# Designing an antibody against a DUF1659 domain-containing protein

The target is a DUF1659 domain-containing protein from Negativicutes: MAVKKEALSTKLILKLQKGTNENGQPVYAQRSIGNINPAVSDDDFSAIGEGIGSLQTLPVDSVNRQDQAALVNEG

The starting antibody Fv, numbered sequentially along each chain, is: VH: EVQLVESGGGLVQPGGSLRLSCAASGYIDKKVILNWVRQAPGKGLEWVGWIIVDPPFPTYAADFKRRFTFSLDTSKSTAYLQMNSLRAEDTAVYYCAKTHYRSRGGGARFDVWGQGTLVTVSS VL: DIQLTQSPSSLSASVGDRVTITCSASQDNGEGVNWYQQKPGKAPKVLIYFTDRLESGVPSRFSGSGSGTDFTLTISSLQPEDFATYYCQQIGITSITFGQGTKVEIK

Predicted structure:
């Protein structure tokens, strides 16, 4: 019985540095873009995130990929 | 130094389809974001969507997502807007415009525009 | 999406007048606004970006100001070539919005 991963959804999440608090620690915000083709490579995903991030002024702390998948039996 | 030229506009019947072109001088080898913006006669500017050129990644305004598709032909330095199921309210001048796209953030704006191409949807 | 409302929708002015146009955003996205000029039959052209930065080649009589949700384009001394329609714009990561436009006409 072979189990396969079936992609359900893929999101791009930008973690943006919004500023610092009174203690000098960074404060973050998130922006997400859903419904991305799960077949997009990680290299392309990173490039897309950096491109979109350059449209706004907050520093991009990271580009994150969130994938959701079902585990199914291949019949 | 980038120049954009739209073409492919014309008269089309309701329910019909039309493909617009945006030809760019040399832009195909550069990191750019291309936008489609339309303007109905006597009306304001309406953003249709954009495409990141490399890698190709389109984003559409909600009203257009189902009927309009962006694509690229890198060998011809040309972006396309495929419009399907056209309606009378789609009558407009259609512009393509380049977003300033740099590794430094901020300062995004449409710095280069084409001259526009007229689409008329009429019986 | 952020809605942008410009005021006034139109105005009449004489050469030499100081002209102000306002743009109100439904919410603050932290990125300010851009301003475009459009003459009849022509594509728009950017004048001001990031609220108050002058685009290269644009005359210094144009200036922008504002913060939060309220923004202003000012023409300090209107010239004959400035009779046009002006649009504010915001750019977000998932959408772009233009104001409805302000037509500046000869008095």
């Amino acid at each position: 019985m072979a189990v396969k991963k079936e992609a359900l959804s893929t999101k791009l999440i930008l973690k943006l540095q919004k500023g610092t608090n009174e203690n000098g620690q960074p404060v973050y915000a998130q922006r997400s873009i859903g419904n991305i083709n799960p077949a997009v490579s990680d290299d392309d995903f990173s490039a897309i995130g950096e491109g979109i991030g350059s449209l706004q002024t907050l520093p991009v702390d990271s580009v994150n990929r969130q994938d959701q998948a079902a585990l199914v039996n291949e019949g | 130094e980038v120049q954009l030229v739209e073409s492919g506009g014309g008269l089309v019947q309701p329910g019909g389809s039309l493909r617009l072109s945006c030809a760019a001088s040399g832009y195909i080898d550069k990191k750019v974001i291309l936008n489609w913006v339309r303007q109905a006669p006597g009306k304001g500017l309406e953003w249709v969507g954009w495409i990141i050129v490399d890698p190709p990644f389109p984003t559409y305004a909600a009203d257009f997502k189902r009927r309009f598709t962006f694509s690229l032909d890198t060998s011809k330095s040309t972006a396309y807007l495929q419009m399907n199921s056209l309606r009378a309210e789609d009558t407009a001048v259609y512009y393509c415009a380049k977003t300033h796209y740099r590794s430094r953030g901020g300062g995004a704006r449409f710095d280069v525009w084409g001259q526009g191409t007229l689409v008329t949807v009429s019986s | 999406d952020i809605q942008l409302t410009q005021s006034p929708s139109s105005l009449s002015a004489s050469v030499g007048d100081r002209v102000t146009i306002t743009c109100s955003a439904s919410q603050d996205n932290g990125e300010g606004v851009n301003w475009y000029q459009q003459k009849p039959g022509k594509a728009p052209k950017v004048l001001i970006y990031f609220t108050d930065r002058l685009e290269s080649g644009v005359p210094s009589r144009f200036s922008g100001s504002g913060s939060g949700t309220d923004f202003t384009l000012t023409i300090s001394s209107l010239q004959p070539e400035d009779f046009a329609t002006y649009y504010c714009q915001q750019i977000g990561i998932t959408s772009i919005t233009f104001g409805q436009g302000t037509k500046v006409e000869i008095k």

All structures and outcomes here are computed predictions, plausible but not measured.

Step 1. Against the target, the heavy-chain F57Y + light-chain I93L variant is predicted to perform on par with the starting design, which is kept. In CDR-H2, Tyr57 retains phenylalanine's contacts with target Ile36 and Ile48 but loses Ile52. In CDR-L3, Leu93 keeps target Arg31, Ile52 and Gln56 and adds Ile33. Both mutations preserve the general character of the side chain, which may explain the tolerance.

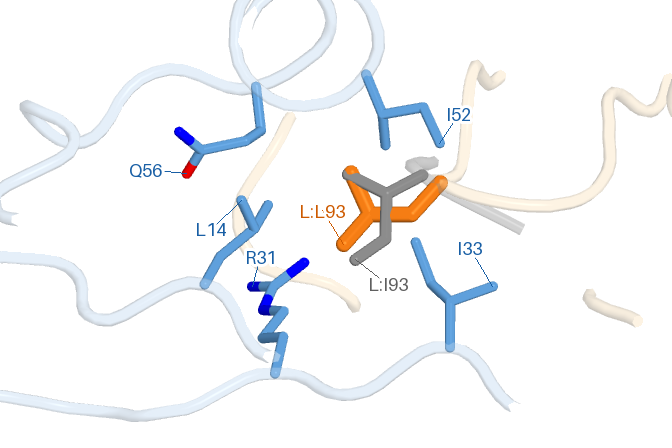
Light-chain I93L, with the old side chain gray, the new one orange, and target residues including Arg31, Ile33, Ile52 and Gln56 blue. Here and below, any dashes link polar atoms that lie close in one sampled model; the discussion ignores those that don't recur across predictions.

Step 2. Given heavy-chain A108P, predicted binding rises, and this variant becomes the best design so far. Like alanine, proline in CDR-H3 rests against Leu55 of the target's helix. Heavy-chain Lys31 now reaches target Glu50 and light-chain Thr94 reaches target Ile33, while heavy-chain Ile52 leaves target Ile52. Proline restricts the backbone, so it may hold the loop in a shape that suits this surface.

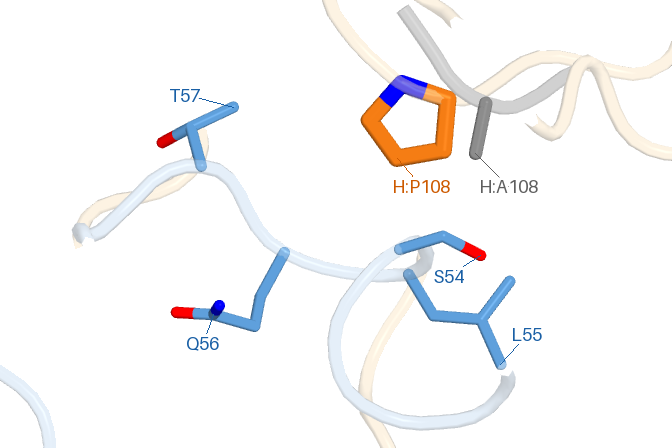
Heavy-chain A108P beside target Ser54, Leu55, Gln56 and Thr57.

Step 3. Due to heavy-chain V32T, the modelled interaction is undermined, and the mutation is dropped. Neither residue at this CDR-H1 position touches the target steadily. Yet heavy-chain Lys31 and Tyr101 both lose target Glu50, and heavy-chain Pro55 loses target Ala47. Replacing a methyl with a hydroxyl may disturb the support beneath the contacting loops.

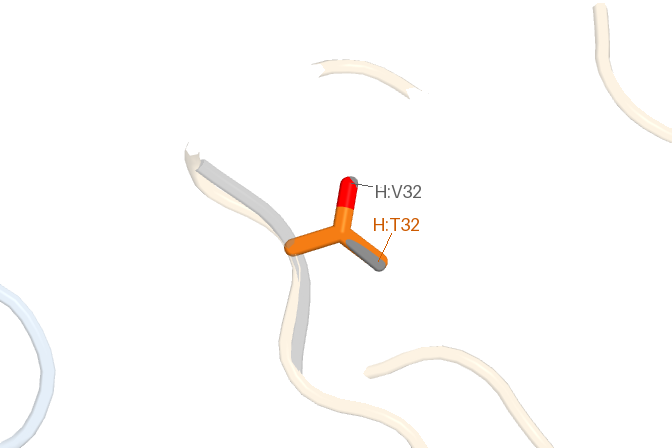
Heavy-chain V32T, with no target residue near enough to draw.

Step 4. The predicted interface after heavy-chain K31L is plausibly less stable, so lysine stays. Lys31 in CDR-H1 forms a salt bridge with target Glu50, whereas uncharged leucine makes no lasting contact. Heavy-chain Tyr101 also loses target Glu50 and Gly51, although heavy-chain Ile52 regains target Ile52. The charge pair probably helps position the antibody along the helix.

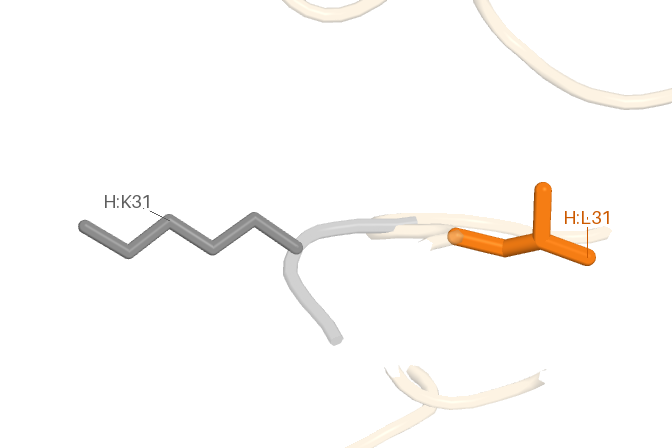
Heavy-chain K31L, with the old binder overlaid on the new pose and no target residue near enough to draw.

Step 5. Against the target, the heavy-chain D54S variant is expected to match the best design so far, and it is not adopted. Aspartate and serine at this CDR-H2 position both only graze target Ala47. The negative charge seems to matter little at the edge of the interface.

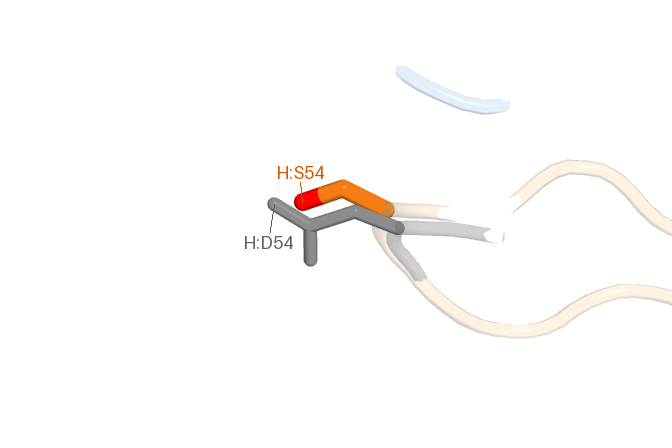
Heavy-chain D54S, with no target residue near enough to draw.

Step 6. Given heavy-chain F57M, predicted binding drops sharply, and phenylalanine is retained. Phe57 lies against target Ile36 and Ile48, but the methionine variant cannot be placed reliably on the target. Methionine is also hydrophobic, so the missing property may be the broad, rigid ring that tyrosine preserves in step 1.

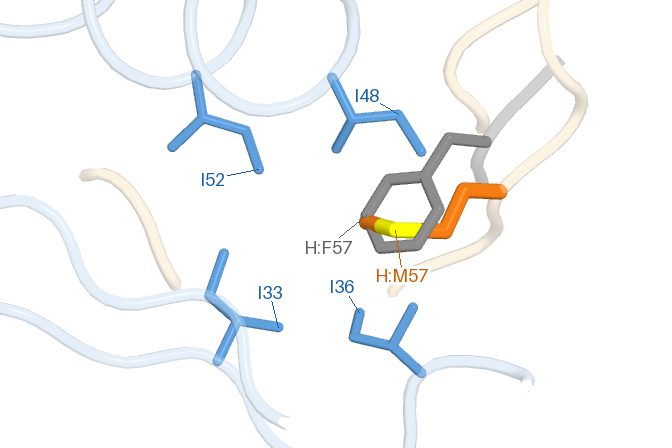
Heavy-chain F57M beside target Ile33, Ile36, Ile48 and Ile52.

Step 7. Due to light-chain I91Y, the computed interaction is weakened, and isoleucine stays. Both residues meet target Leu55 from CDR-L3. With tyrosine, heavy-chain Arg102 gains contact with target Ser54 and a hydrogen bond to the Leu58 backbone, but heavy-chain Pro55 loses target Ala47 and light-chain Thr94 loses target Ile33. The larger side chain may shift how the antibody sits around Leu55.

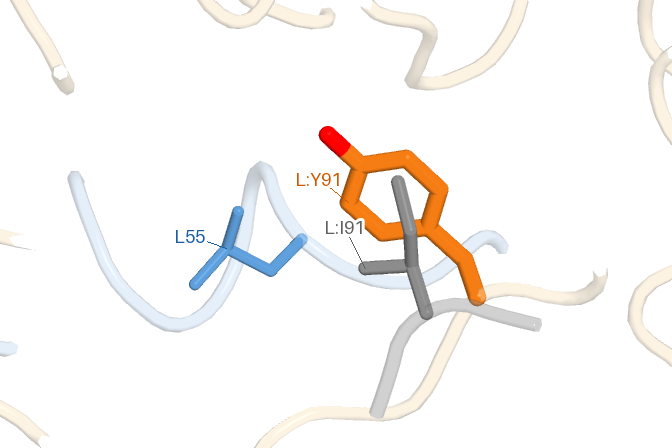
Light-chain I91Y beside target Leu55.

Step 8. The modelled interface after heavy-chain I52V + light-chain G30S is plausibly less stable, and neither mutation is kept. Heavy-chain Ile52 in CDR-H2 fits against target Ile48 and Gly51, while the shorter valine only brushes target Ile52. Light-chain Ser30 in CDR-L1 adds a hydrogen bond from its backbone to target Thr57. Lost packing may outweigh that bond, but this pair alone cannot separate the effects.

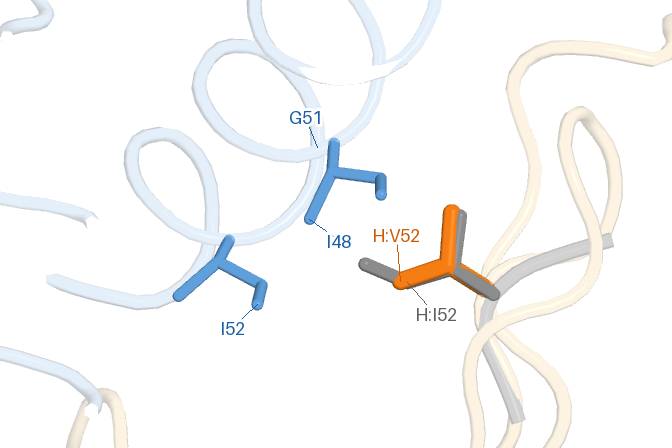
Heavy-chain I52V beside target Ile48, Gly51 and Ile52.

Step 9. Against the target, the heavy-chain K31Y + light-chain T94V variant is predicted to perform far worse than the best design so far and is discarded. Its binding position is uncertain, so new contacts cannot be read. Tyrosine cannot replace the salt bridge to target Glu50, consistent with step 4, but valine also removes a hydroxyl beside target Ile33. Either change could contribute.

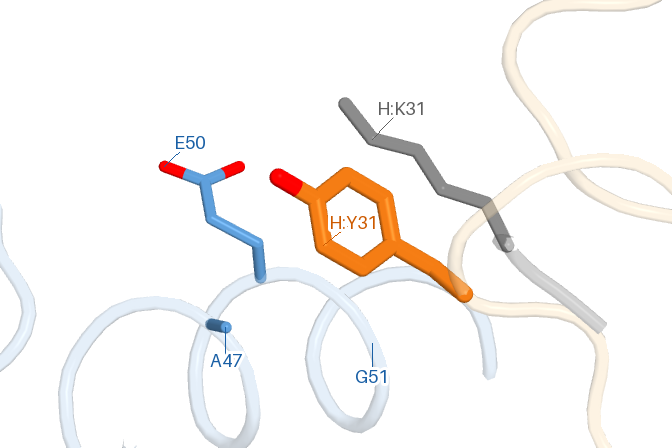
Heavy-chain K31Y beside target Ala47, Glu50 and Gly51.

Step 10. Given light-chain E31H, expected binding drops, so glutamate remains in CDR-L1. Histidine preserves the contacts with target Gln56 and Thr57, including hydrogen bonds to Thr57's side chain and backbone. Heavy-chain Arg102 gains a backbone hydrogen bond to target Ser54, and light-chain Thr94 loses target Ile33. These small differences do not clearly explain the result.

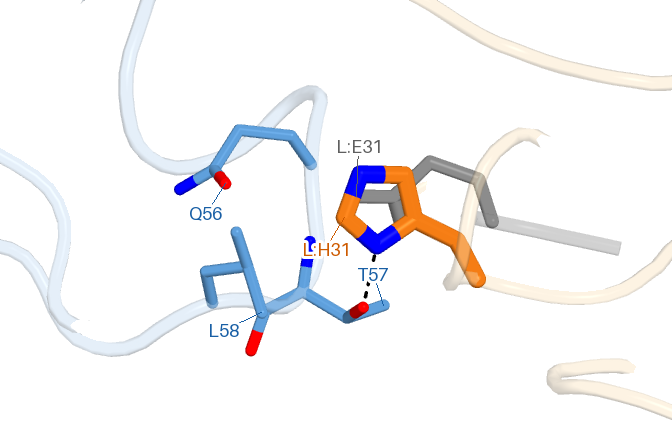
Light-chain E31H beside target Gln56, Thr57 and Leu58.

Step 11. Due to heavy-chain F57L, the predicted interaction is severely undermined, and the mutation is rejected. Without phenylalanine against target Ile36 and Ile48, the model finds no dependable arrangement of the complex. Branched leucine thus fares like flexible methionine, strengthening the inference that this patch favors an aromatic ring.

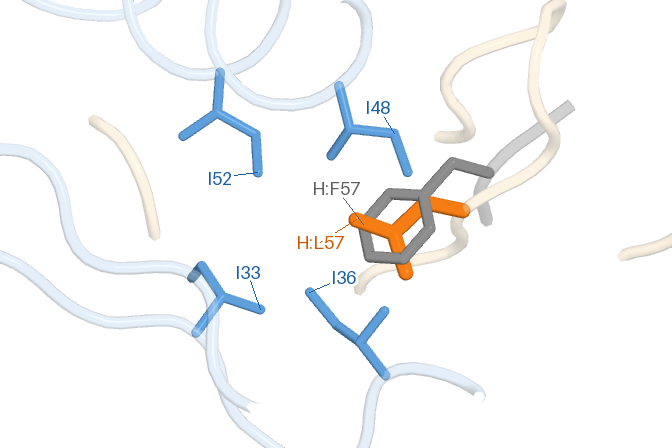
Heavy-chain F57L beside target Ile33, Ile36, Ile48 and Ile52.

Step 12. The computed interface after heavy-chain G107P + light-chain T94S is plausibly more stable, and both mutations join A108P in the best design so far. Gly107 in CDR-H3 scarcely reaches target Thr57, whereas proline sits against it. Light-chain Ser94 gives up threonine's contact with target Ile33 and only skims Arg31. Heavy-chain Arg102 gains packing and a backbone hydrogen bond with target Ser54, plus a hydrogen bond to the Leu58 backbone. Consecutive prolines may stiffen CDR-H3 usefully, but neither mutation is tested alone. Similar Arg102 contacts arise in steps 7 and 10, so they do not guarantee a gain.

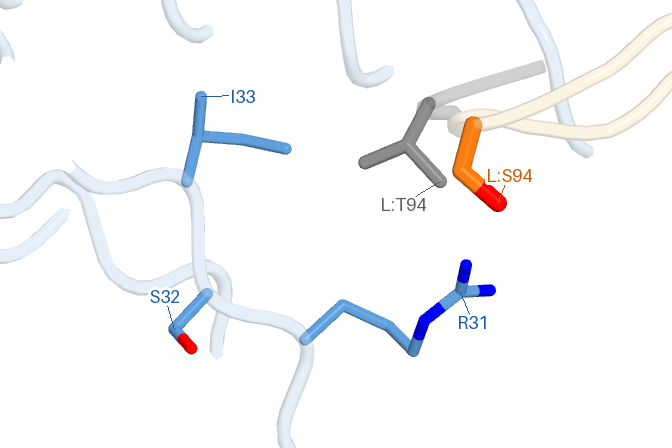
Light-chain T94S beside target Arg31, Ser32 and Ile33.

Step 13. Against the target, the heavy-chain I52V variant is predicted to perform worse than the best design so far, so isoleucine stays. Valine again loses target Ile48 and Gly51 and makes only glancing contact with target Ile52. This isolates one mutation from step 8 and suggests that isoleucine's extra carbon is needed to reach the helix.

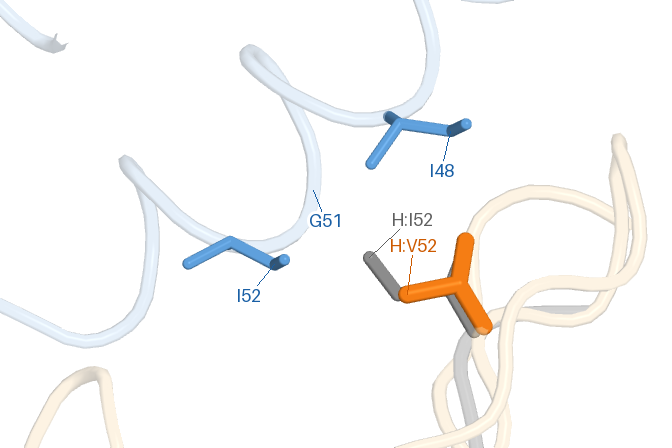
Heavy-chain I52V beside target Ile48, Gly51 and Ile52.

Step 14. Given heavy-chain P55V + P108I, modelled binding falls steeply, and both prolines are retained. Val55 in CDR-H2 keeps target Asp44 and Ile48 but loses Ala47, while Ile108 still meets target Leu55. Heavy-chain Ser103 gains a hydrogen bond to target Glu50, but Arg102 loses its bond to the target's Leu58 backbone and Pro107 leaves target Thr57. Removing prolines may loosen both loops, though each mutation's share is unknown.

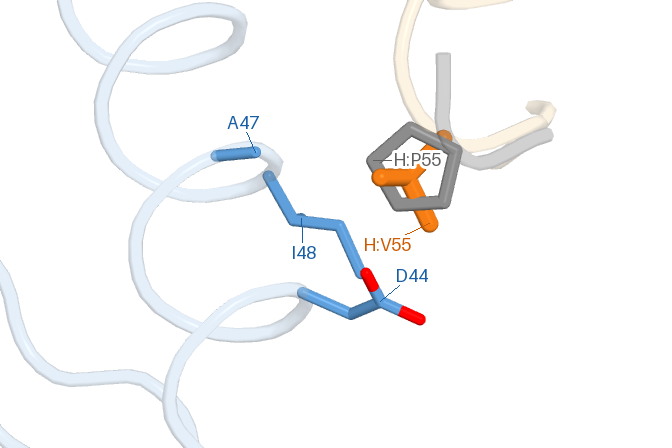
Heavy-chain P55V beside target Asp44, Ala47 and Ile48.

Step 15. Due to heavy-chain F57L + Y101R, the expected interaction is greatly weakened, and the pair is discarded. Beforehand, Phe57 covers target Ile33, Ile36, Ile48 and Ile52, and Tyr101 in CDR-H3 lies along target Glu50, Gly51 and Ser54. The variant has no trustworthy placement. Since F57L alone does the same in step 11, little can be concluded about arginine.

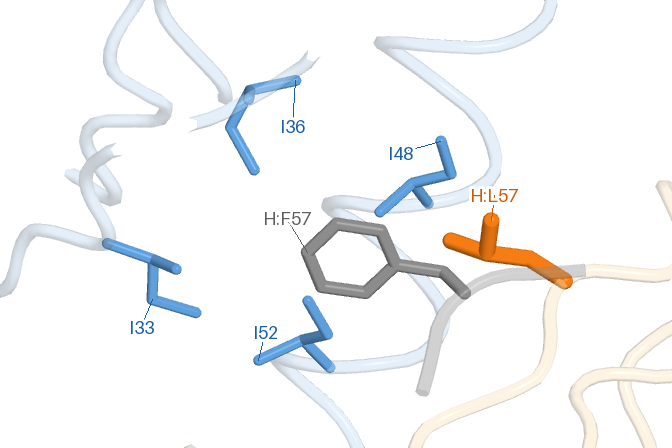
Heavy-chain F57L beside target Ile33, Ile36, Ile48 and Ile52.

Step 16. The predicted interface after heavy-chain I52T + P108Y is plausibly far less stable, and neither mutation is adopted. The model cannot settle how this variant sits. Threonine brings a shorter, polar side chain to target Ile48 and Gly51, while tyrosine replaces a compact proline beside target Leu55. Poor packing, crowding or both could be responsible.

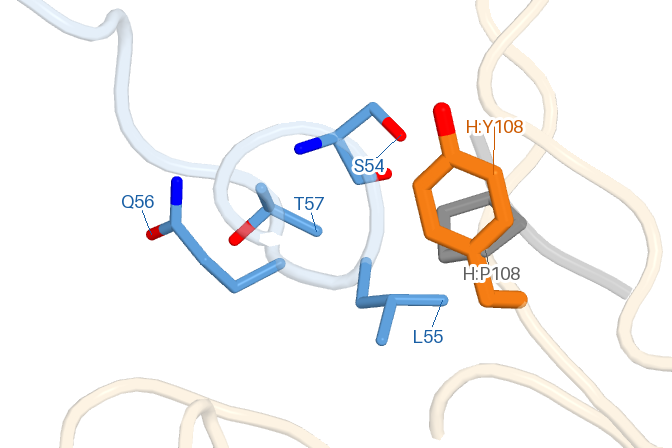
Heavy-chain P108Y beside target Ser54, Leu55, Gln56 and Thr57.

Step 17. Against the target, the heavy-chain I33M + Y101L variant is computed to perform far worse than the best design so far and is set aside. Met33 in CDR-H1 keeps target Leu55 but loses Gly51. Leu101 keeps target Gly51 and forms a backbone hydrogen bond to Ser54, but no longer lies against Glu50 or Ser54. The Lys31 salt bridge also disappears, and heavy-chain Trp50 loses target Ile52. Together, the mutations seem to spoil the close fit around the helix.

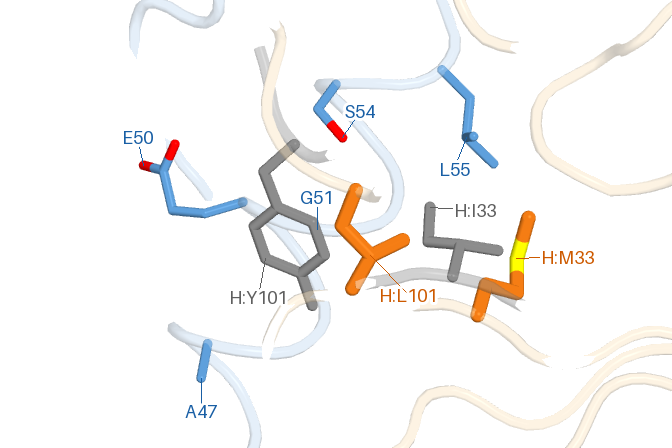
Heavy-chain I33M + Y101L beside target Ala47, Glu50, Gly51, Ser54 and Leu55.

The best design overall comes from step 12 and carries heavy-chain G107P + A108P and light-chain T94S. It is predicted to bind far better than the starting design, with moderate confidence in the modelled interface.

Its sequence is: VH: EVQLVESGGGLVQPGGSLRLSCAASGYIDKKVILNWVRQAPGKGLEWVGWIIVDPPFPTYAADFKRRFTFSLDTSKSTAYLQMNSLRAEDTAVYYCAKTHYRSRGGPPRFDVWGQGTLVTVSS VL: DIQLTQSPSSLSASVGDRVTITCSASQDNGEGVNWYQQKPGKAPKVLIYFTDRLESGVPSRFSGSGSGTDFTLTISSLQPEDFATYYCQQIGISSITFGQGTKVEIK

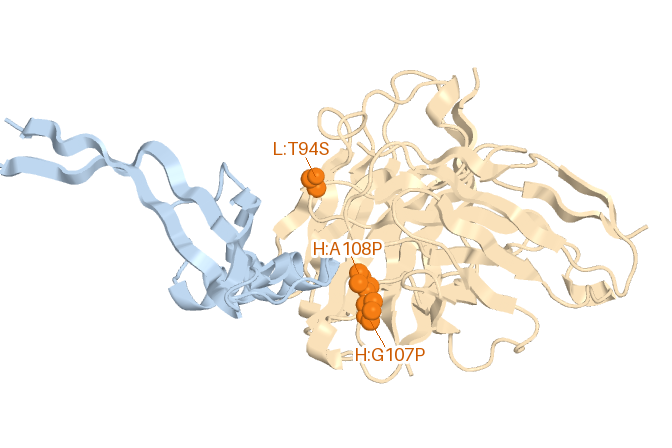
The final complex, with the target pale blue, the binder pale orange, and side chains that differ from the start as orange spheres.

For this target, the predictions favor close hydrophobic packing along the helix from Asp44 to Leu55. Heavy-chain position 57 calls for an aromatic ring against the target's isoleucine patch, and position 52 for a full-length isoleucine against target Ile48 and Gly51. Target Leu55 is surrounded by heavy-chain Ile33, Trp50 and Pro108 and light-chain Ile91. Proline at 108 helps on its own, while the support for Pro55, Pro107, Ile33 and Tyr101 in the heavy chain comes only from paired mutations.

Around this core, the predictions favor a positive charge at heavy-chain position 31 facing target Glu50, and glutamate at light-chain position 31 bonding to target Thr57. Heavy-chain Arg102 adds hydrogen bonds to the backbone of the loop after the helix, while heavy-chain position 54 tolerates serine. The changes to avoid are nonaromatic residues at heavy-chain 57, shortening heavy-chain Ile52, removing the Lys31 charge, enlarging light-chain Ile91, and making heavy-chain Val32 polar, even though it has no steady contact with the target.